Student: The target is a HEPN domain-containing protein from Archaea.

Target sequence: MSHAKNKVEWCLNKAKKELQEGKKHRGLLKVDTNLEKAREHLSKAERNLKVTIYLQKGGYSDWCSISIFYMIYHCFLAILAKFGYETRNQECTFALIASLIEDKKIIISHDDLEKVSTLDITETQESPETAVNIREYYQYSTKMSLENKEYQELLLLAKSILDKTKETLEI

Starting binder: GEETEEERKRRLTEEYWQQVVEAIKEEERKSPKKENYSDPEEYENKKIDVTESAHEKFDSIFDKPGELAQ

Backbone model:
């Protein structure tokens, strides 16, 4: 079983265990396909695209990586809703997307998925064991500022994922 | 007296983007440190909770400027 599929199974078991304990789950649940929710997420992704473009034109392209990340994350949530999954755990979302890529059920590439993970500000807080001081960590986080070329490359990635998501939802 | 429509849109855009920047800085400060937890599961669950809270915060922020984002 692949690493992604092992993680998906762990996520499903985590949610199942937590629900059995009467808790809100922090994992992944198999549910009925929900195309209405998939379209709601797609709509949020399209709104994030408009926000990104508008703020870039206003001179804030150096912070657009965050709106691009959430644009793409909503695409992933739309895909999960189509395939009948509810997630309350970002790592589980990424694991399931990776599993769907492996099974060729969506046309997003592993390279694209890896690029998306580099935009996640919550992952940068898992500082390496050779931790840098707070000033250096803060400077790394603000280095998500984008030159115009880098902005265009990330925007193209996000638009490509949005198109692939629409294709997956058959719209 | 009053600001032009273009000046108003610029000001509201700057205020909005300041909210985004402040939210980013706050979420970076919230991240749990592994050394503060003796139980790996407790640490993992806190990481999950902080990440999911960040999703809710940014979703709310990105819903806010509909008029400005058109």
């Amino acid at each position: 079983m692949s690493h992604a599929k092992n993680k998906v199974e762990w996520c499903l078991n985590k949610a199942k265990k937590e629900l059995q304990e009467g808790k809100k789950h922090r994992g992944l649940l198999k549910v009925d396909t929900n195309l209405e929710k998939a379209r709601e997420h797609l709509s949020k992704a399209e709104r994030n695209l408009k926000v990104t473009i508008y703020l870039q034109k206003g001179g804030y392209s150096d912070w657009c990586s965050i709106s691009i990340f959430y644009m793409i994350y909503h695409c992933f949530l739309a895909i999960l809703a189509k395939f009948g999954y509810e997630t309350r755990n970002q790592e589980c979302t990424f694991a399931l997307i990776a599993s769907l890529i492996e099974d060729k059920k969506i046309i997003i590439s592993h390279d694209d998925l890896e690029k998306v993970s580099t935009l996640d500000i919550t992952e940068t807080q898992e500082s390496p064991e050779t931790a840098v001081n707070i000033r250096e960590y803060y400077q790394y986080s603000t280095k998500m500022s984008l030159e115009n070329k880098e902005y265009q490359e990330l925007l193209l990635l996000a638009k490509s994922i949005l198109d692939k998501t629409k294709e997956t939802l058959e719209i | 007296g009053e600001e032009t429509e273009e000046e108003r849109k610029r000001r509201l855009t700057e205020e909005y983007w300041q909210q985004v920047v402040e939210a980013i800085k706050e979420e970076e400060r919230k991240s749990p440190k592994k050394e503060n937890y003796s139980d790996p599961e407790e640490y993992e669950n806190k990481k999950i909770d902080v990440t999911e809270s960040a999703h809710e915060k940014f979703d709310s922020i990105f819903d806010k400027p509909g008029e400005l984002a058109q």

All structures and effects on binding here are computed, reflecting how a prediction model judges the interface, and none is measured.

What happens with the binder mutations W17I/V50I/D59E/F62L?

Tutor: By the model, this candidate is about as likely to bind as the starting design, which remains the parent. The binder docks differently, however. Its I17 keeps the target's W63 but loses L55 and Y60, while I50 only grazes target Y60. Binder E59 and L62 both leave their old partners, so this says little about how they fit the original site.

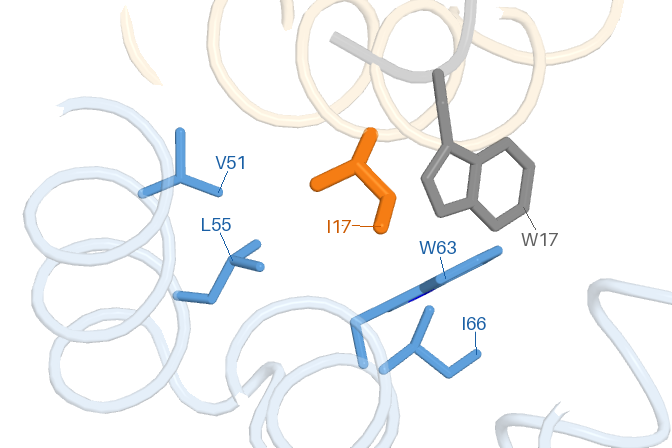
W17I, with the old binder laid onto the new pose, showing the old side chain in gray, the new in orange and target V51, L55, W63 and I66 in blue. Throughout, dashed lines are the polar contacts of just the one model drawn; the text goes by what most predictions agree on, which may be fewer bonds.

Student: What about R29Y/E41W/D59A/F62M?

Tutor: Binding becomes far less likely, and the model cannot place the binder with confidence. Binder positions 29 and 41 have no stable contacts to lose. Alanine, though, cannot reproduce D59's salt bridge to target K44 or hydrogen bond to H74, and methionine replaces a ring nestled against target N48, V51, I66, S67 and Y70. Those losses are plausible causes.

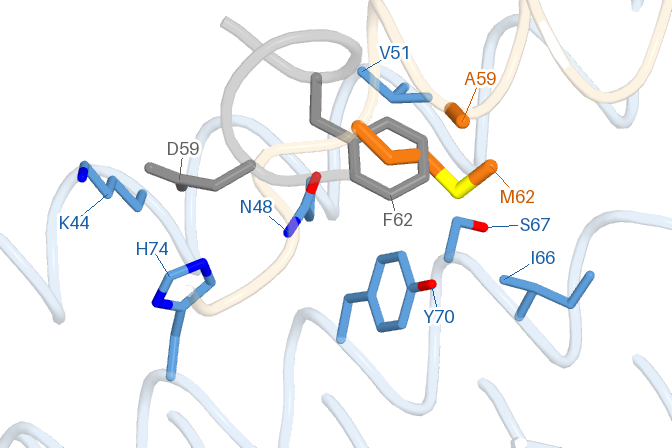
F62M and D59A, with target K44, V51, I66, Y70 and H74.

Student: How does R10A/E27F fare?

Tutor: It is more likely to bind, by the model, and becomes the parent. Binder position 10 gives up a hydrogen bond to the backbone of target G58, while F27 rests against target T122, where glutamate had no lasting contact. Binder H55 also gains a hydrogen bond to target Y70. The added packing may outweigh the lost bond.

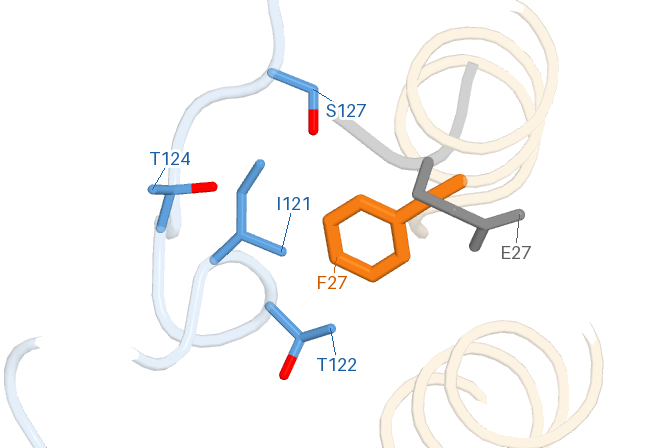
E27F, with target I121, T122, T124 and S127.

Student: And W17N/K47Y/I48S/E52Y?

Tutor: The model makes this one less likely to bind. Binder N17 hydrogen-bonds to target W63, and Y47 to target T122 and T124. But the small S48 hardly reaches target R26 and N89, which isoleucine covered, and Y52 loses glutamate's bond to the backbone of target Q90. The new polar contacts apparently do not repay the losses.

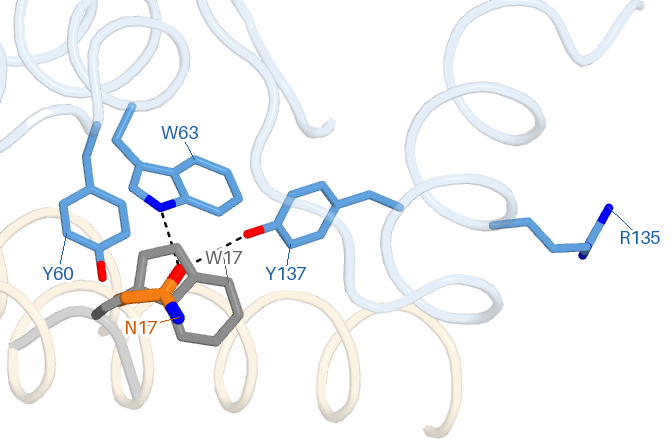
W17N, with target Y60, W63, R135 and Y137.

Student: What does K47N/E52H/D59E/F62Y do?

Tutor: It leaves the binder far less likely to bind, by the model. The pose shifts. Binder H52 loses target R88 and Q90, and E59 loses target K44 and H74. Binder Y62 still sits against target I66, S67 and Y70, but the first helix loses contacts with target Y54, L55 and W63. No one mutation can be singled out.

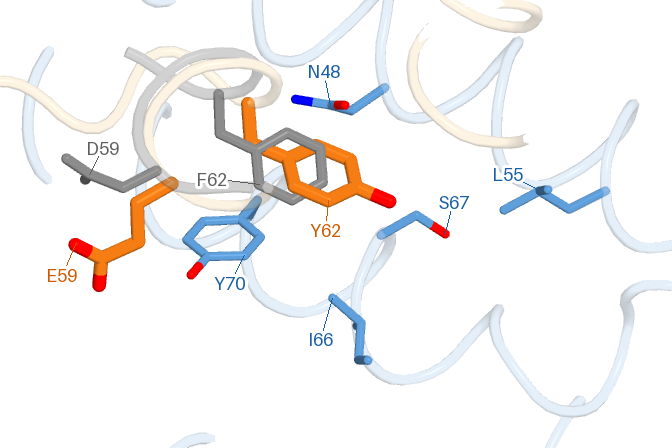
F62Y and D59E, with the old binder laid onto the new pose, beside target N48, I66, S67 and Y70.

Student: What about P65A alone?

Tutor: This candidate is far more likely to bind, by the model, and is the new parent. Proline lay against target R47, whereas alanine meets target V51, and binder D59 gains a salt bridge to R47. Position 65 is in the binder's second helix. Proline lacks the backbone NH for helical hydrogen bonding, so alanine probably lets that helix settle better, even though binder Y16 and I24 lose some packing.

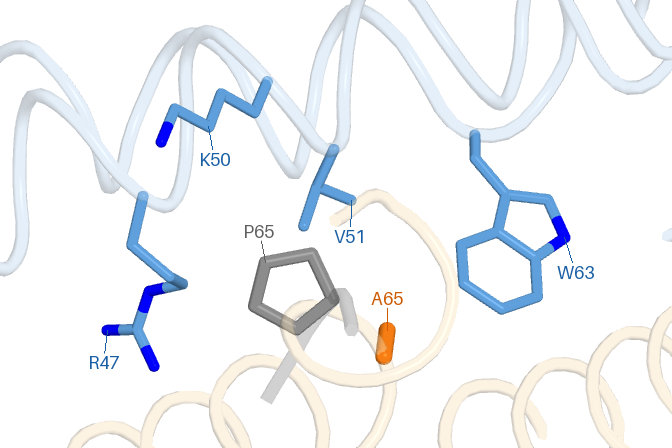
P65A, with target R47, K50, V51 and W63.

Student: How about F27W/N45F/I48V/A54E?

Tutor: Predicted binding is far less likely. Binder W27 loses target T122, and F45 trades a hydrogen bond to target K14 for packing against E18 and K23. Binder V48 keeps isoleucine's partners. A54E puts a charge near target Y70 without forming a salt bridge, which may be costly, and binder H55 loses its hydrogen bond to that tyrosine.

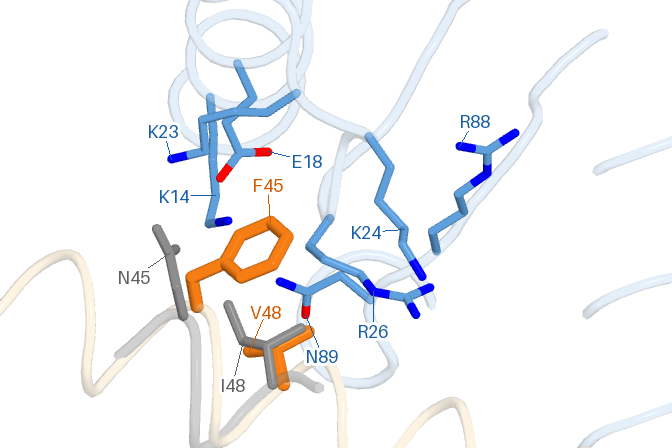
N45F and I48V, with target K14, E18, K23, R26 and N89.

Student: What comes of E28L/D49V/D59P/F62D?

Tutor: The model finds it far less likely to bind and offers no reliable arrangement. The mutations remove the acids that pair with target R26, K44 and R47, put proline inside a helix, and swap a well-packed ring for a charge. Any of these could hurt.

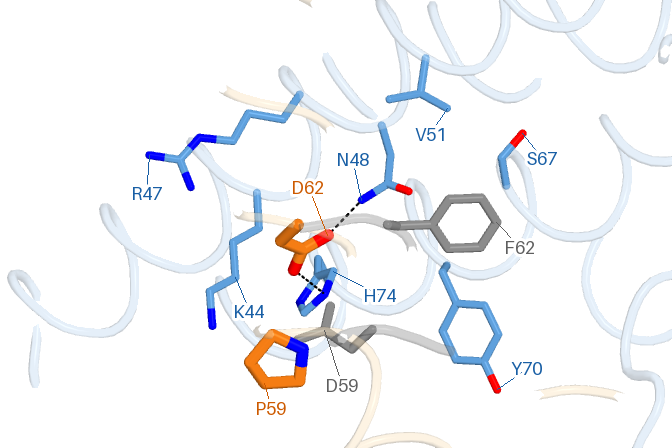
F62D and D59P, with target K44, R47, V51, Y70 and H74.

Student: And A10Y/D59Q/D63R/G66Y?

Tutor: It is less likely to bind, by the model. Binder Q59 preserves the hydrogen bond to target H74 but not the salt bridges to K44 and R47. D63R replaces another bridge to target R47 with a like charge. Binder Y66 adds packing against target R47 and K50, while Y10 only skims the surface. This basic patch seems to prefer acidic partners.

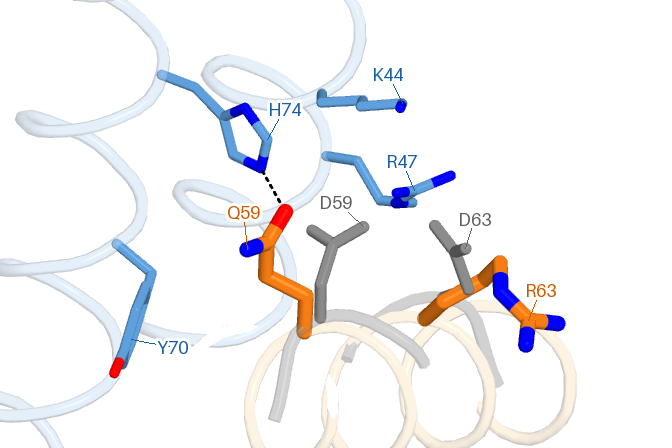
D59Q and D63R, with target K44, R47, Y70 and H74.

Student: What happens with A10R/W17L/V20M/A54L?

Tutor: The model rates it more likely to bind, so it becomes the parent. The restored binder R10 hydrogen-bonds to target Y60, and L17 lies against both Y60 and W63, where tryptophan met only W63. Binder M20 and L54 reach target W63 and I121 respectively, replacing small residues that hardly made contact. Fuller hydrophobic packing is a reasonable explanation, though the credit belongs to the set.

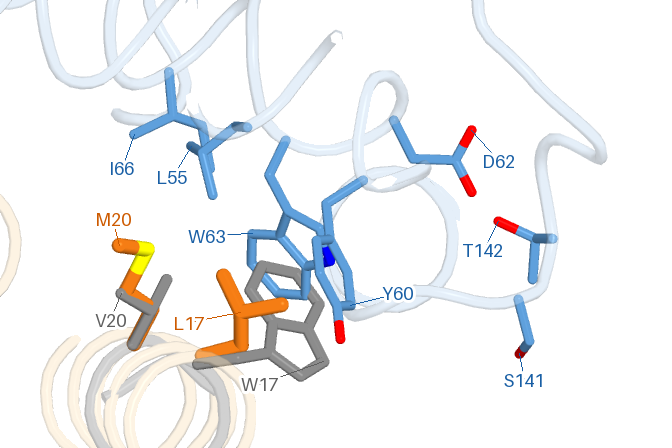
W17L and V20M, with target L55, Y60, W63 and I66.

Student: How does K25L/F27Q/L54I/F62Q compare?

Tutor: Binding is less likely, by the model. Binder Q62 hydrogen-bonds to target N48 and still meets Y70, but gives up V51, I66 and S67. Binder Q27 leaves target T122 and R135 for Q125, and I54 loses target I121. Reduced nonpolar contact is the likely common thread.

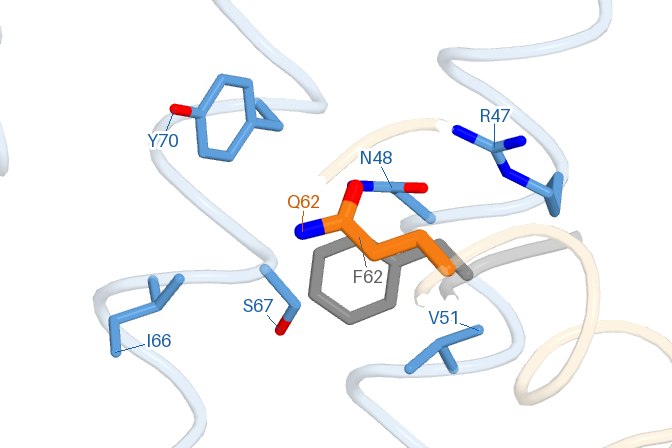
F62Q, with target N48, V51, I66, S67 and Y70.

Student: What about T51I/S53N/E56Q/F62L?

Tutor: The predicted likelihood of binding is essentially unchanged, and the parent stays. Binder I51 keeps target T122 and adds Q125, while position 53 still has no stable contact. The smaller L62 holds on to target S67 and Y70, and its backbone bonds to R47. Binder positions 52 and 56 lose their salt bridges to target R88, suggesting those are dispensable or compensated.

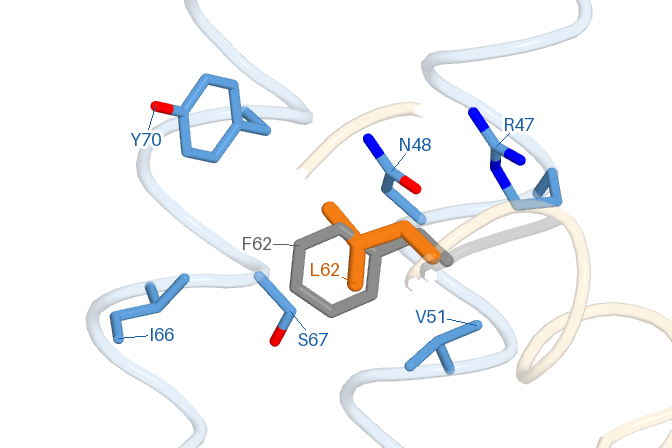
F62L, with target R47, V51, S67 and Y70.

Student: And D59E/F62L?

Tutor: It is about as likely to bind as the parent, by the model, and is not carried forward. Binder E59 retains the salt bridges to target K44 and R47 and the hydrogen bond to H74, while L62 again meets target S67 and Y70. In this parent, the longer acid seems able to do aspartate's job.

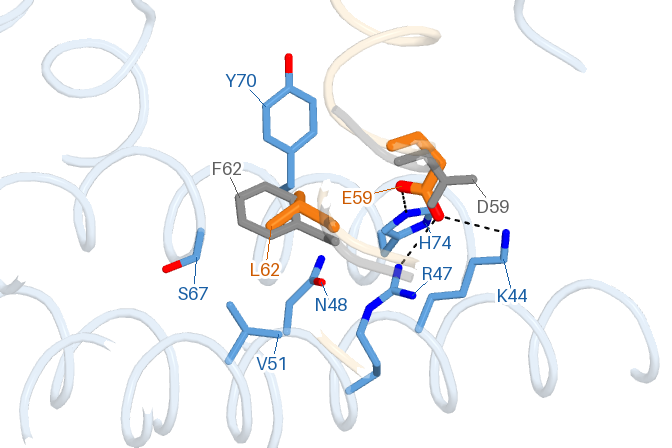
F62L and D59E, with target K44, R47, S67, Y70 and H74.

Student: What does K25Y/T51R do?

Tutor: It makes no appreciable difference to predicted binding, so the parent stands. Binder Y25 leans on target R135, and R51 adds a hydrogen bond to target T122 and a salt bridge to E123. The bridges to target R88 disappear, so gains and losses may cancel.

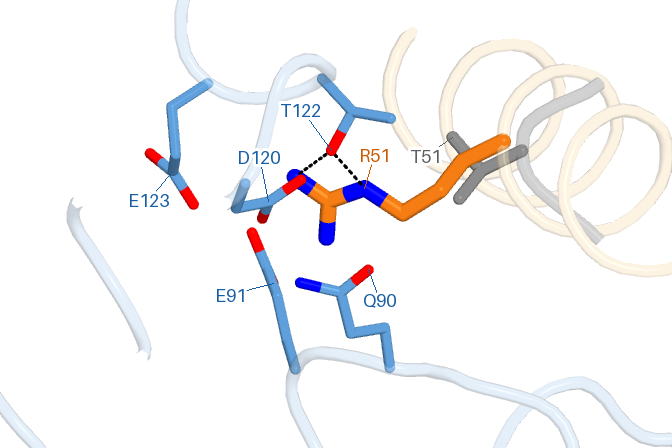
T51R, with target Q90, T122 and E123.

Student: How about E28D/E52N/H55R/D63N?

Tutor: By the model, this candidate is far less likely to bind. It adopts another pose, in which binder D28, N52 and R55 have no lasting contacts. The parent's salt bridges from positions 28, 52 and 63 to target R135, R88 and R47 are gone. So is H55's fit among target Y70, Y73 and Q90, which a long arginine may be unable to copy.

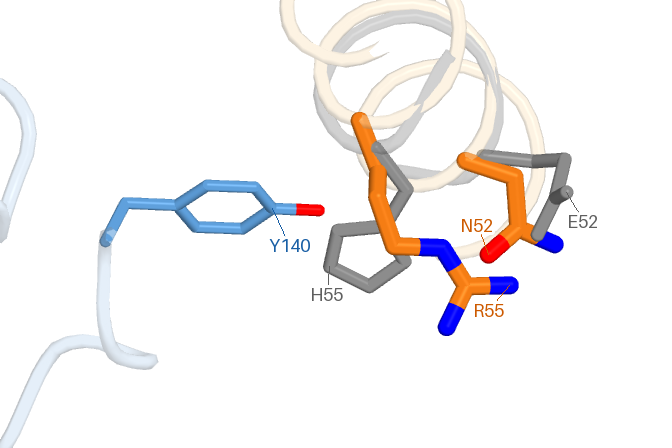
H55R and E52N, with the old binder laid onto the new pose, beside target Y140.

Student: What about F62L by itself?

Tutor: The model sees binding as about equally likely, and the parent keeps F62. Leucine retains target S67 and Y70 while losing N48, V51 and I66. With the mutation isolated, we can infer that an aromatic ring is not essential here.

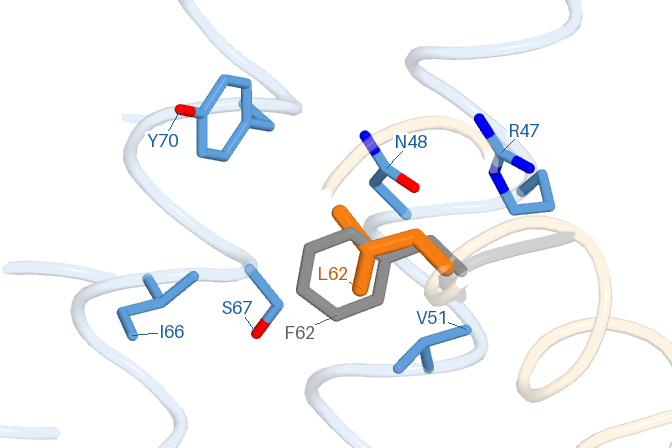
F62L, with target N48, V51, I66, S67 and Y70.

Student: And I48V/E52L/F62M/A65R?

Tutor: That one is less likely to bind, by the model. The binder sits differently, with M62 moving from target I66, S67 and Y70 toward K50 and Y54. Binder V48 and L52 largely let go of target R26, N89 and R88. Binder R65 meets target Y54 instead of V51 and may be too bulky for alanine's place, though the changed pose obscures the cause.

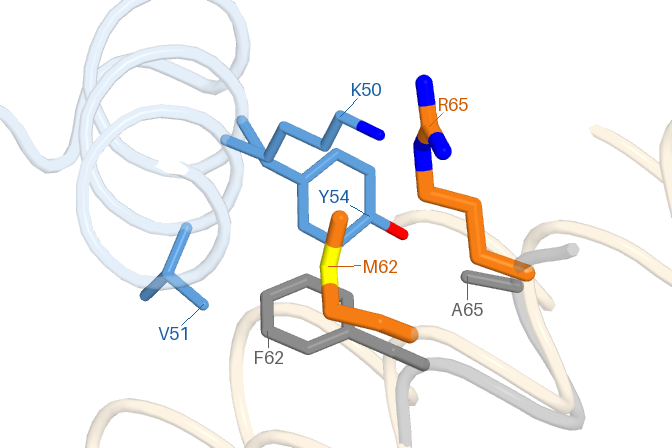
F62M and A65R, with the old binder laid onto the new pose, beside target K50, V51 and Y54.

Student: How does K25S fare?

Tutor: Predicted binding holds level, and the parent is retained. The binder's lysine only brushes target Q139, and serine touches target R135 instead. Position 25 appears to contribute little either way.

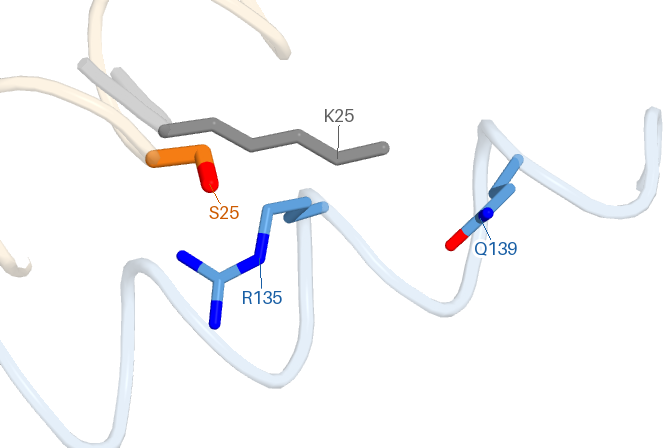
K25S, with target R135 and Q139.

Student: Which design comes out best overall?

Tutor: The candidate from A10R/W17L/V20M/A54L. It differs from the start by W17L/V20M/E27F/A54L/P65A and, by the model, is far more likely to bind, with a confidently predicted interface.

Its sequence: GEETEEERKRRLTEEYLQQMVEAIKEFERKSPKKENYSDPEEYENKKIDVTESLHEKFDSIFDKAGELAQ

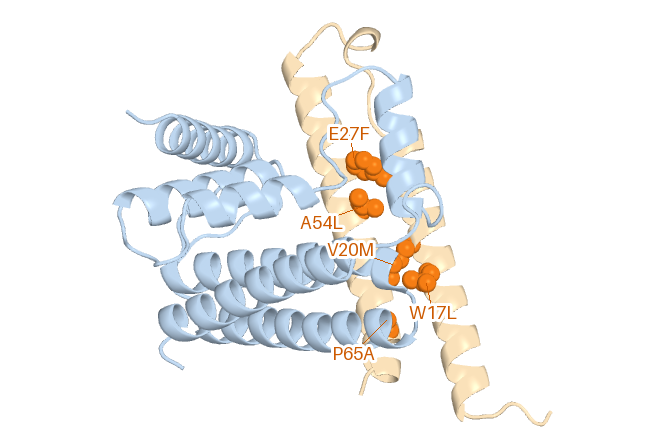
The whole final complex, with the target pale blue, the binder pale orange and side chains that differ from the start as orange spheres.

Student: What does this target want from a binder?

Tutor: The predictions favor hydrophobic packing bordered by matching charges. On the binder's first helix, L17, M20 and V21 cover the target's Y60 and W63 patch, and F27 meets target T122 and R135. On the second, L54 and F58 meet target I121, while position 62 accepts phenylalanine or leucine against target S67 and Y70. The clearest single preference is alanine over proline at binder position 65.

They also favor acids at binder positions 59 and 63 facing the target's K44 and R47 patch, H55 bonding to target Y70 and Q90, and I48 and D49 against target R26. Binder positions 25, 51, 53 and 56 look tolerant.

The predictions disfavor proline in the second helix, polar or charged replacements at binder position 62, loss of the acid at 59, and a charge at 54. Most of those warnings come from grouped mutations, so they remain inferences about the individual residues.